Q: What is the target, and where does the binder sit?

A: The target is a DUF695 domain-containing protein. A helical minibinder of 63 residues lies across several of its strands, a short helical stretch and neighboring loops, one rich in arginine.

Q: Here is the target sequence: MSDELPSGWDAWSEEPTRLVLVYRPDVFDAGEFPAPCLPTLYVTKGSRDRRPGRPDPDADDPWHVTLYLEPEIEGVTAVYDDRDAALGGALDLARDFAAGEFDYRSWYQVPRPAYLDRLDELTGRGT

And here is the starting binder: RSRFEFLVEFAQERLGLNRYEAMQVVWEFYIDWDLTPAEVRRMSDDEFIELFLEYYREYLRRR

Folding the sequences together gives this model.
Amino acid sequence: MSDELPSGWDAWSEEPTRLVLVYRPDVFDAGEFPAPCLPTLYVTKGSRDRRPGRPDPDADDPWHVTLYLEPEIEGVTAVYDDRDAALGGALDLARDFAAGEFDYRSWYQVPRPAYLDRLDELTGRGT
Amino acid sequence: RSRFEFLVEFAQERLGLNRYEAMQVVWEFYIDWDLTPAEVRRMSDDEFIELFLEYYREYLRRR
Repeated sequence: MSDELPSGWDAWSEEPTRLVLVYRPDVFDAGEFPAPCLPTLYVTKGSRDRRPGRPDPDADDPWHVTLYLEPEIEGVTAVYDDRDAALGGALDLARDFAAGEFDYRSWYQVPRPAYLDRLDELTGRGT
Repeated sequence: RSRFEFLVEFAQERLGLNRYEAMQVVWEFYIDWDLTPAEVRRMSDDEFIELFLEYYREYLRRR
């Protein structure tokens, strides 16, 4: 899995019904910024509620792909019929993000200049 | 104040964690249990704290 991920992305969690990818943990998790700054991509069958005791998703449940920058900054969301489609969409999204294709500054209501400037440097956006 | 920051401050004040430690464990709580902004906003403060403490107890056992 990790060898096939777009540049800068790493797998945080890999389960049959859930994949979580994080962007540049060498920068955000261990460096100048804390882990909540990690751009995070979820690929989840059915409900995202993974608390203990919750039922498994139904076979017919759709797959959701969601990109967050910080825990409450939801950027992009998409829905797919099956796992292979969702995984392909997630990898395309991860690649496009790393290539600077998204205007993620527009997702913020307040300035985050240090964080977003660093993200521009990593993705090549805006310079 | 965001719900995430609320819980970070709780962890610092009540569990004795420094800010870095608190941010790490609360972020892992969000990730491991797949919390969404909508779900978090619907919880009362007490429900949110109780859920986090359930996670934190398991977190300590695994570490």

How should I read the results of mutating this binder?

A: Every structure and binding effect is computed, not measured. Each round is compared with the parent, the best design so far.

Q: How does binding shift, if at all, with W33A, D34E and L51R?

A: It is predicted to shift downward. In the parent, Trp33 and Leu51 rest against target Arg51, and Asp34 forms salt bridges with target Arg18 and Arg48. The variant has no reliable pose, so lost packing and charge repulsion are only possible causes.

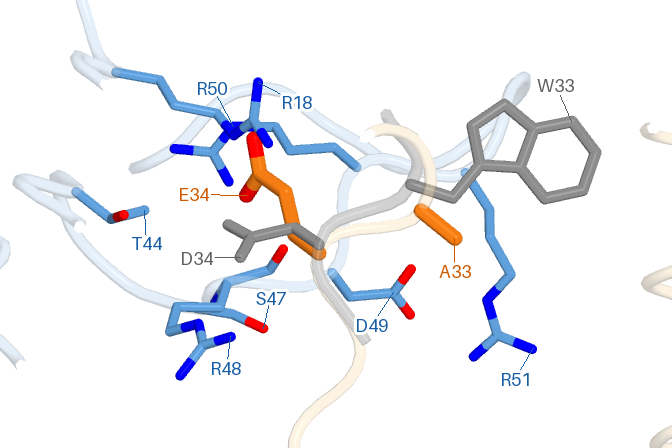
D34E and W33A overlaid on the parent's pose near target Arg18, Arg48 and Arg51, with old side chains gray, new ones orange and target residues blue. Throughout, dashed lines are the polar contacts of just the one model drawn; the description keeps to bonds found in a majority of the models.

Q: I only want variants that improve binding. Does R3L qualify?

A: It doesn't; predicted binding is flat. Binder Arg3 has a backbone hydrogen bond with target Glu72, but the variant's placement is too uncertain to say whether that survives.

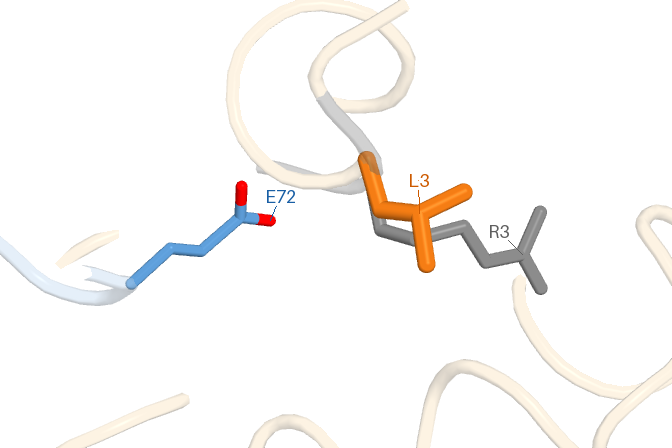
R3L beside target Glu72.

Q: Would I31V lose grip on the target?

A: No, its modeled grip tightens, and it becomes the parent. Binder Ile31 touches target Trp12, Val20, Thr40 and Tyr42. Valine keeps the Val20 and Tyr42 contacts and the backbone hydrogen bond to target Arg18. One carbon smaller, it may fit these strands more comfortably.

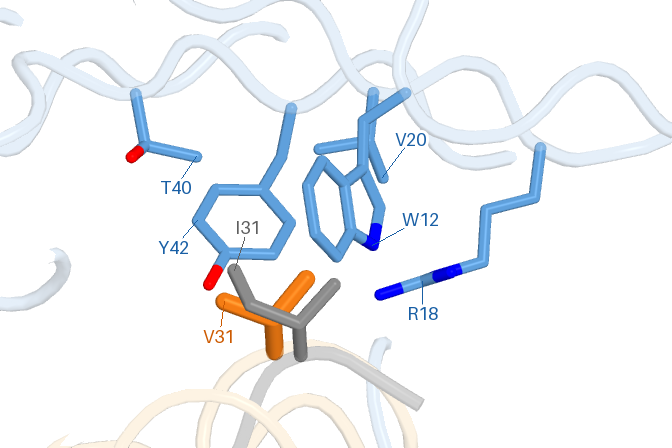
I31V among target Trp12, Val20, Thr40 and Tyr42.

Q: Which way does binding move with M23Q, F29M, D34F and F48L?

A: It is expected to stay level, so the parent stands. Binder Phe34 trades aspartate's salt bridges for packing against target Arg18, Val20, Tyr42, Thr44 and Arg48, perhaps an even exchange. Binder Gln23 covers target Pro34 and Pro36 as methionine does, while binder positions 29 and 48 make no lasting contact.

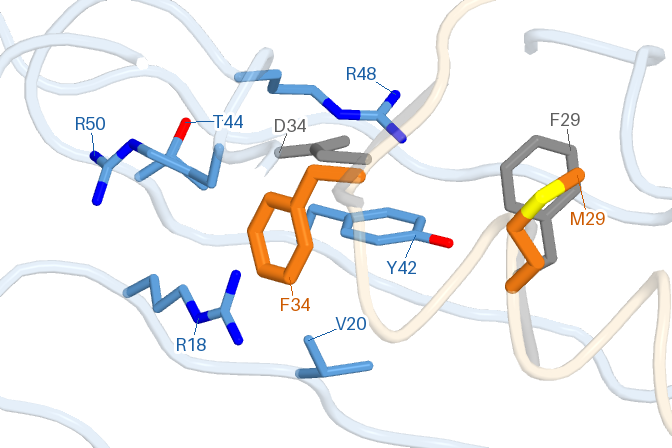
D34F and F29M, with target Arg18, Tyr42 and Arg48.

Q: Does Y30M qualify as an improvement?

A: It doesn't; predicted binding falls. Binder Tyr30 lies against target Pro71 and hydrogen-bonds to target Glu72. Methionine has neither ring nor hydroxyl, which plausibly explains the loss, although its pose is uncertain.

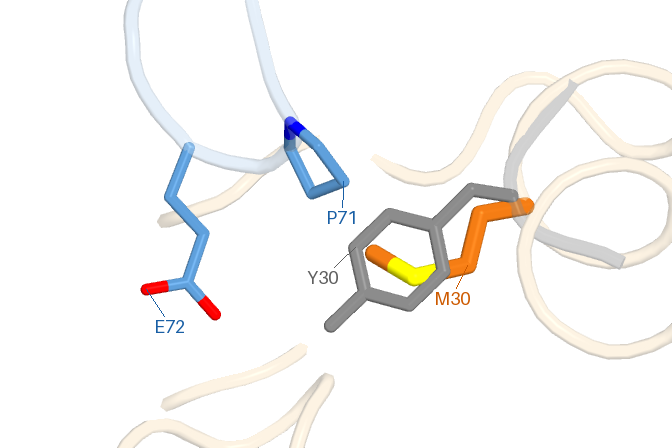
Y30M beside target Pro71 and Glu72.

Q: Would E28Q loosen the binder's hold?

A: No, the computed hold stays about the same. Either side chain leans on target Trp12, suggesting the charge matters little. A new hydrogen bond from binder Gln24 to target Asp29 brings no evident benefit.

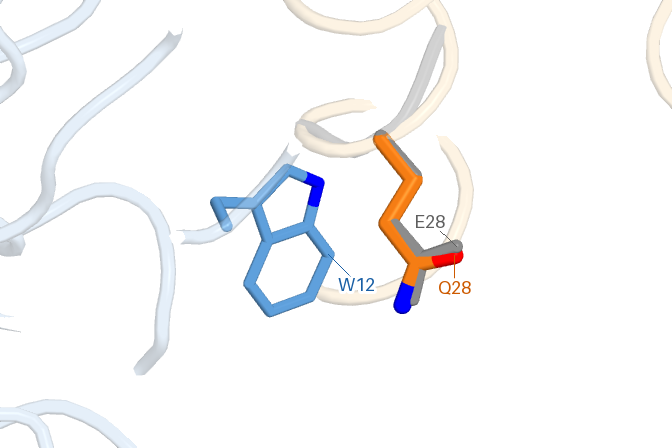
E28Q beside target Trp12.

Q: How does binding respond to M23F, W33K and L51Y?

A: The prediction moves downward, with no dependable pose. Replacing binder Trp33 with lysine removes a broad ring from target Arg51 and Pro52 and brings positive charge toward that arginine. That may hurt, but so may the bulkier rings at binder positions 23 and 51.

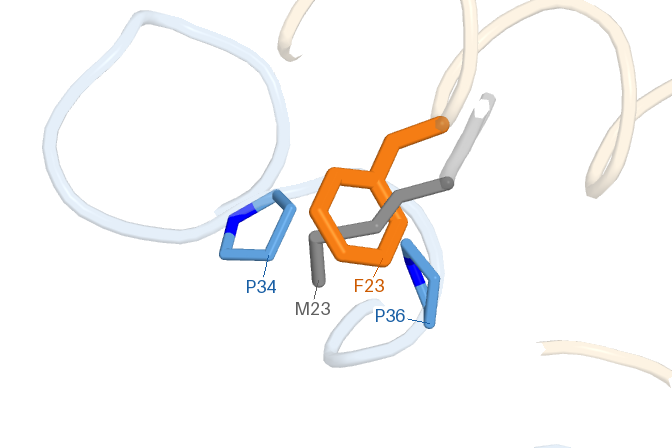
M23F beside target Pro34 and Pro36.

Q: If I can only afford improvements, is S2N worth making?

A: No, expected binding is flat. Serine and asparagine alike only graze target Glu72 from this binder loop.

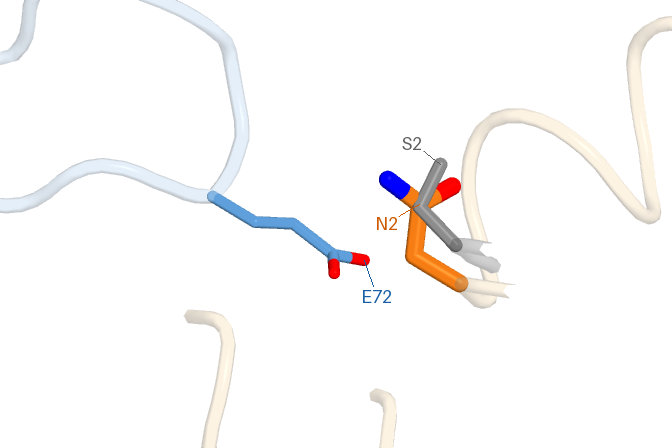
S2N near target Glu72.

Q: Would R3E, Y30R and P37K cost the binder any grip?

A: Yes, its predicted grip loosens. The parent's Tyr30 meets target Pro71 and Glu72, its Pro37 meets target Tyr68 and Glu72, and its Arg3 hardly reaches the target. Losing the tyrosine is a suspect, given Y30M, but the variant cannot be placed reliably and no mutation is isolated here.

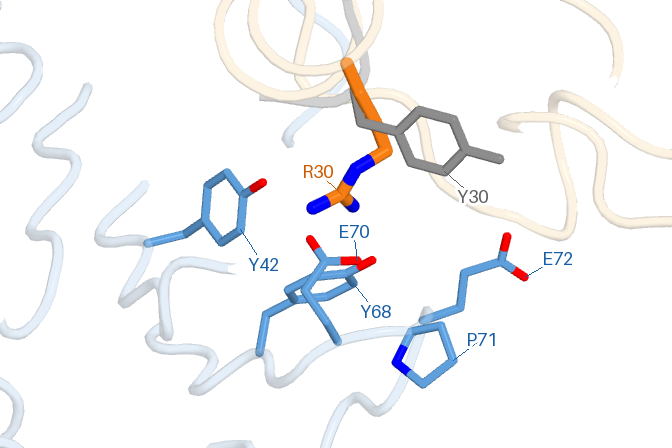
Y30R near target Tyr68, Pro71 and Glu72.

Q: Does binding shift with D34G?

A: It shifts upward in the prediction, and Gly34 is carried forward. Aspartate's salt bridges to target Arg18 and Arg48 disappear, but binder Gly34 and Leu35 gain backbone hydrogen bonds to that Arg48. Glycine's flexibility may let the loop settle against the target. Meanwhile, target Glu72 exchanges its hydrogen bond with binder Tyr30 for a backbone one with binder Arg3.

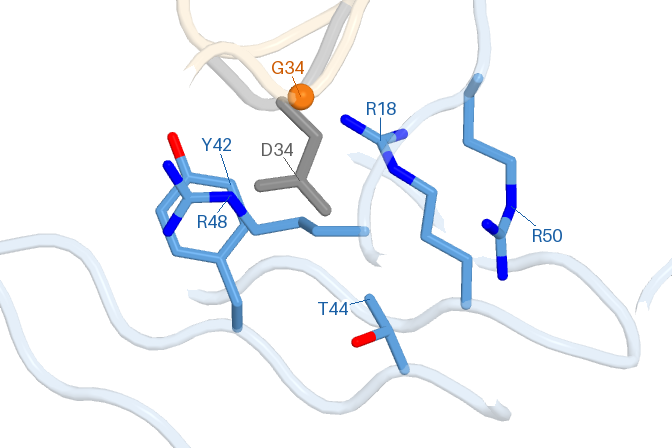
D34G near target Arg18, Tyr42 and Arg48.

Q: Does M23H earn a place as an improvement?

A: It doesn't; modeled binding is essentially unchanged. Histidine covers target Pro34 and Pro36 much as methionine does.

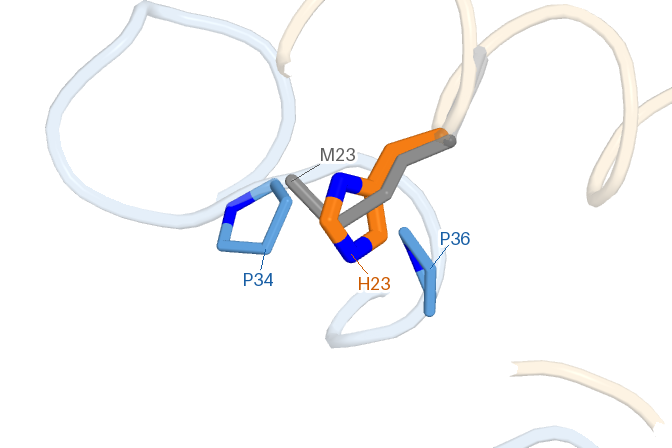
M23H beside target Pro34 and Pro36.

Q: Would the grip weaken with Q24K, W33Q, G34L and P37N?

A: Yes, it is predicted to weaken. Binder position 33 loses its packing with target Arg51 and Pro52 and its backbone pairing with target Arg50. Binder Leu34 gains packing but gives up the backbone bond to target Arg48. These losses seem to outweigh a new salt bridge from binder Lys24 to target Asp29 and a hydrogen bond from binder Asn37 to target Glu72.

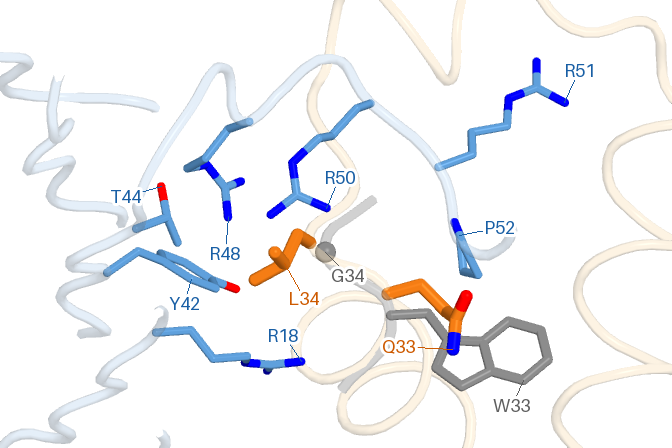
W33Q and G34L near target Arg18, Arg48, Arg50 and Arg51.

Q: What shift, if any, comes with D32E, T36I and E54I?

A: Computed binding rises, making this the parent. Binder Tyr30 regains its hydrogen bond to target Glu72 as binder Arg3 loses its own, and binder Leu35 now meets target Arg51. Yet on the binder, position 32 loses hydrogen bonds to target Trp12 and Arg18, Ile36 only brushes the target, and Ile54 has no stable contact. The contacts offer no clear explanation.

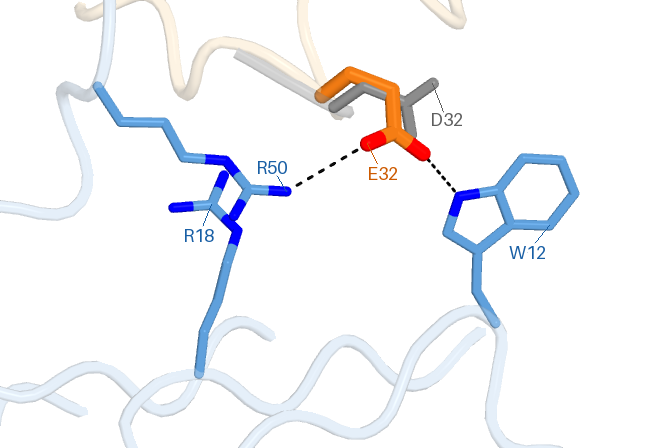
D32E near target Trp12, Arg18 and Arg50.

Q: Do E28F, G34E, P37M and E39K together qualify as a gain?

A: They don't; predicted binding drops sharply, and no trustworthy pose emerges. Lysine cannot keep binder Glu39's salt bridge to target Arg51, though it might ease repulsion from target Asp49. Replacing the binder's glycine and proline could also disturb its backbone, but no single mutation can be blamed.

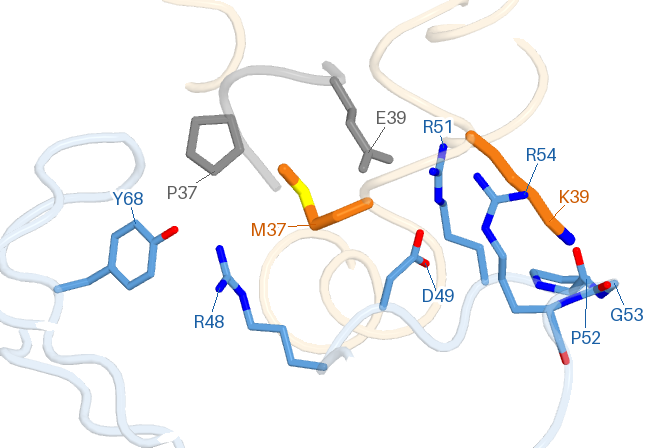
E39K and P37M overlaid on the parent's pose near target Asp49, Arg51 and Tyr68.

Q: Would I36L slacken the hold?

A: No, the expected hold is much the same, so the parent stays. Leucine rests against target Arg48, which isoleucine only skims, but that contact appears to add little.

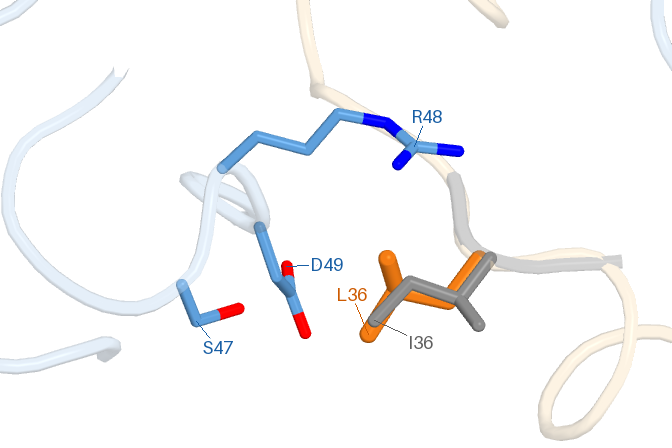
I36L near target Ser47, Arg48 and Asp49.

Q: Does M43W move binding either way?

A: Not appreciably, in the prediction. Binder Trp43 settles against target Arg51, and binder Ile36 against target Arg48. However, that Arg51 loses its salt bridge with binder Glu39 and its contact with binder Leu51, so gains and losses may cancel.

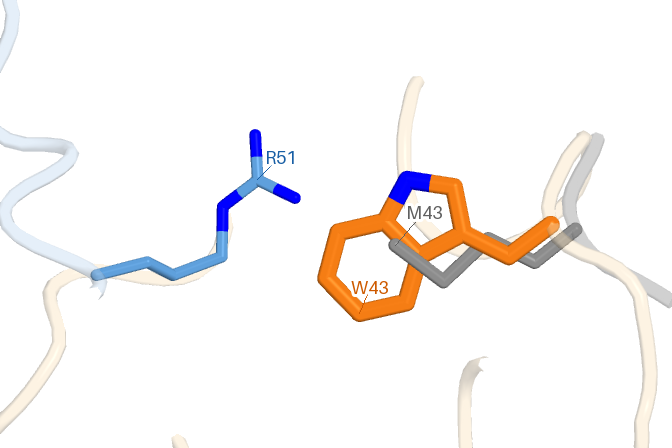
M43W beside target Arg51.

Q: Would N18S, M23Q, I36L and R63Q fit a budget reserved for improvements?

A: They would; predicted binding goes up, and all are kept. Binder Leu36 lies against target Arg48 and Asp49, and binder Gln23 stays on target Pro34 and Pro36. Binder positions 18 and 63 make no persistent contact. Since I36L alone is flat, the gain seems to need at least one other mutation, though the contacts don't show which.

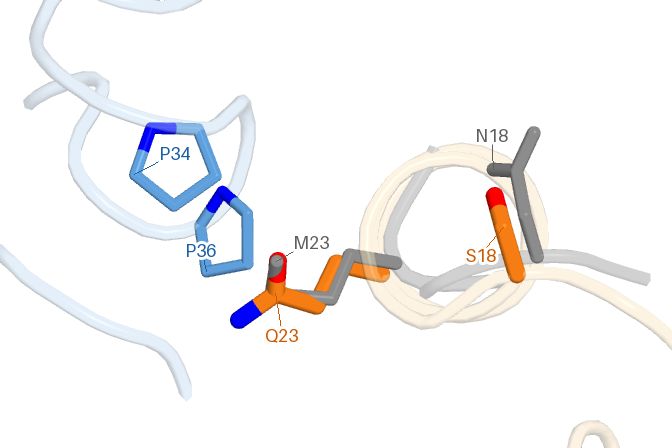
M23Q and N18S, with target Pro34 and Pro36.

Q: Which design comes out best overall?

A: This one, with N18S, M23Q, I31V, D32E, D34G, T36L, E54I and R63Q. It is predicted to bind far better than the start, with a confidently modeled interface. Its sequence is: RSRFEFLVEFAQERLGLSRYEAQQVVWEFYVEWGLLPAEVRRMSDDEFIELFLIYYREYLRRQ

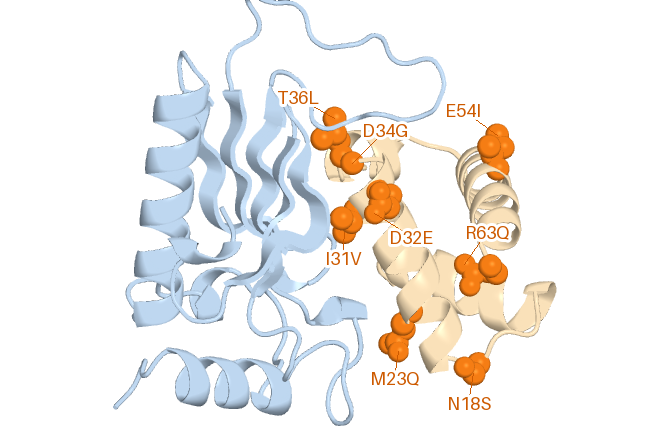
The final complex, with the target pale blue, the binder pale orange and side chains that differ from the start as orange spheres.

Q: So what does this target want from a binder?

A: The predictions favor a nonpolar helical face, with compact Val31 against target Val20 and Tyr42. Binder Trp27 spans target Trp12, Val22, Ala35, Pro36 and Leu38, and binder Phe4 meets target Pro36 and Pro71, though neither is tested by mutation. Binder Tyr30 supplies a ring for target Pro71 and a hydrogen bond for target Glu72.

Along the arginine-rich loop, they favor a flexible Gly34 in the binder and backbone hydrogen bonds from its neighbors. In the final model, binder Trp33 covers target Arg51 and Pro52, while binder Glu32 and Glu39 pair with target Arg50 and Arg51. Binder position 23 is more tolerant, accepting methionine, glutamine or histidine.

The predictions argue against replacing binder Tyr30. They also discourage replacing binder Trp33 or Pro37, or reversing binder Glu39's charge, although that evidence comes only from combined mutations.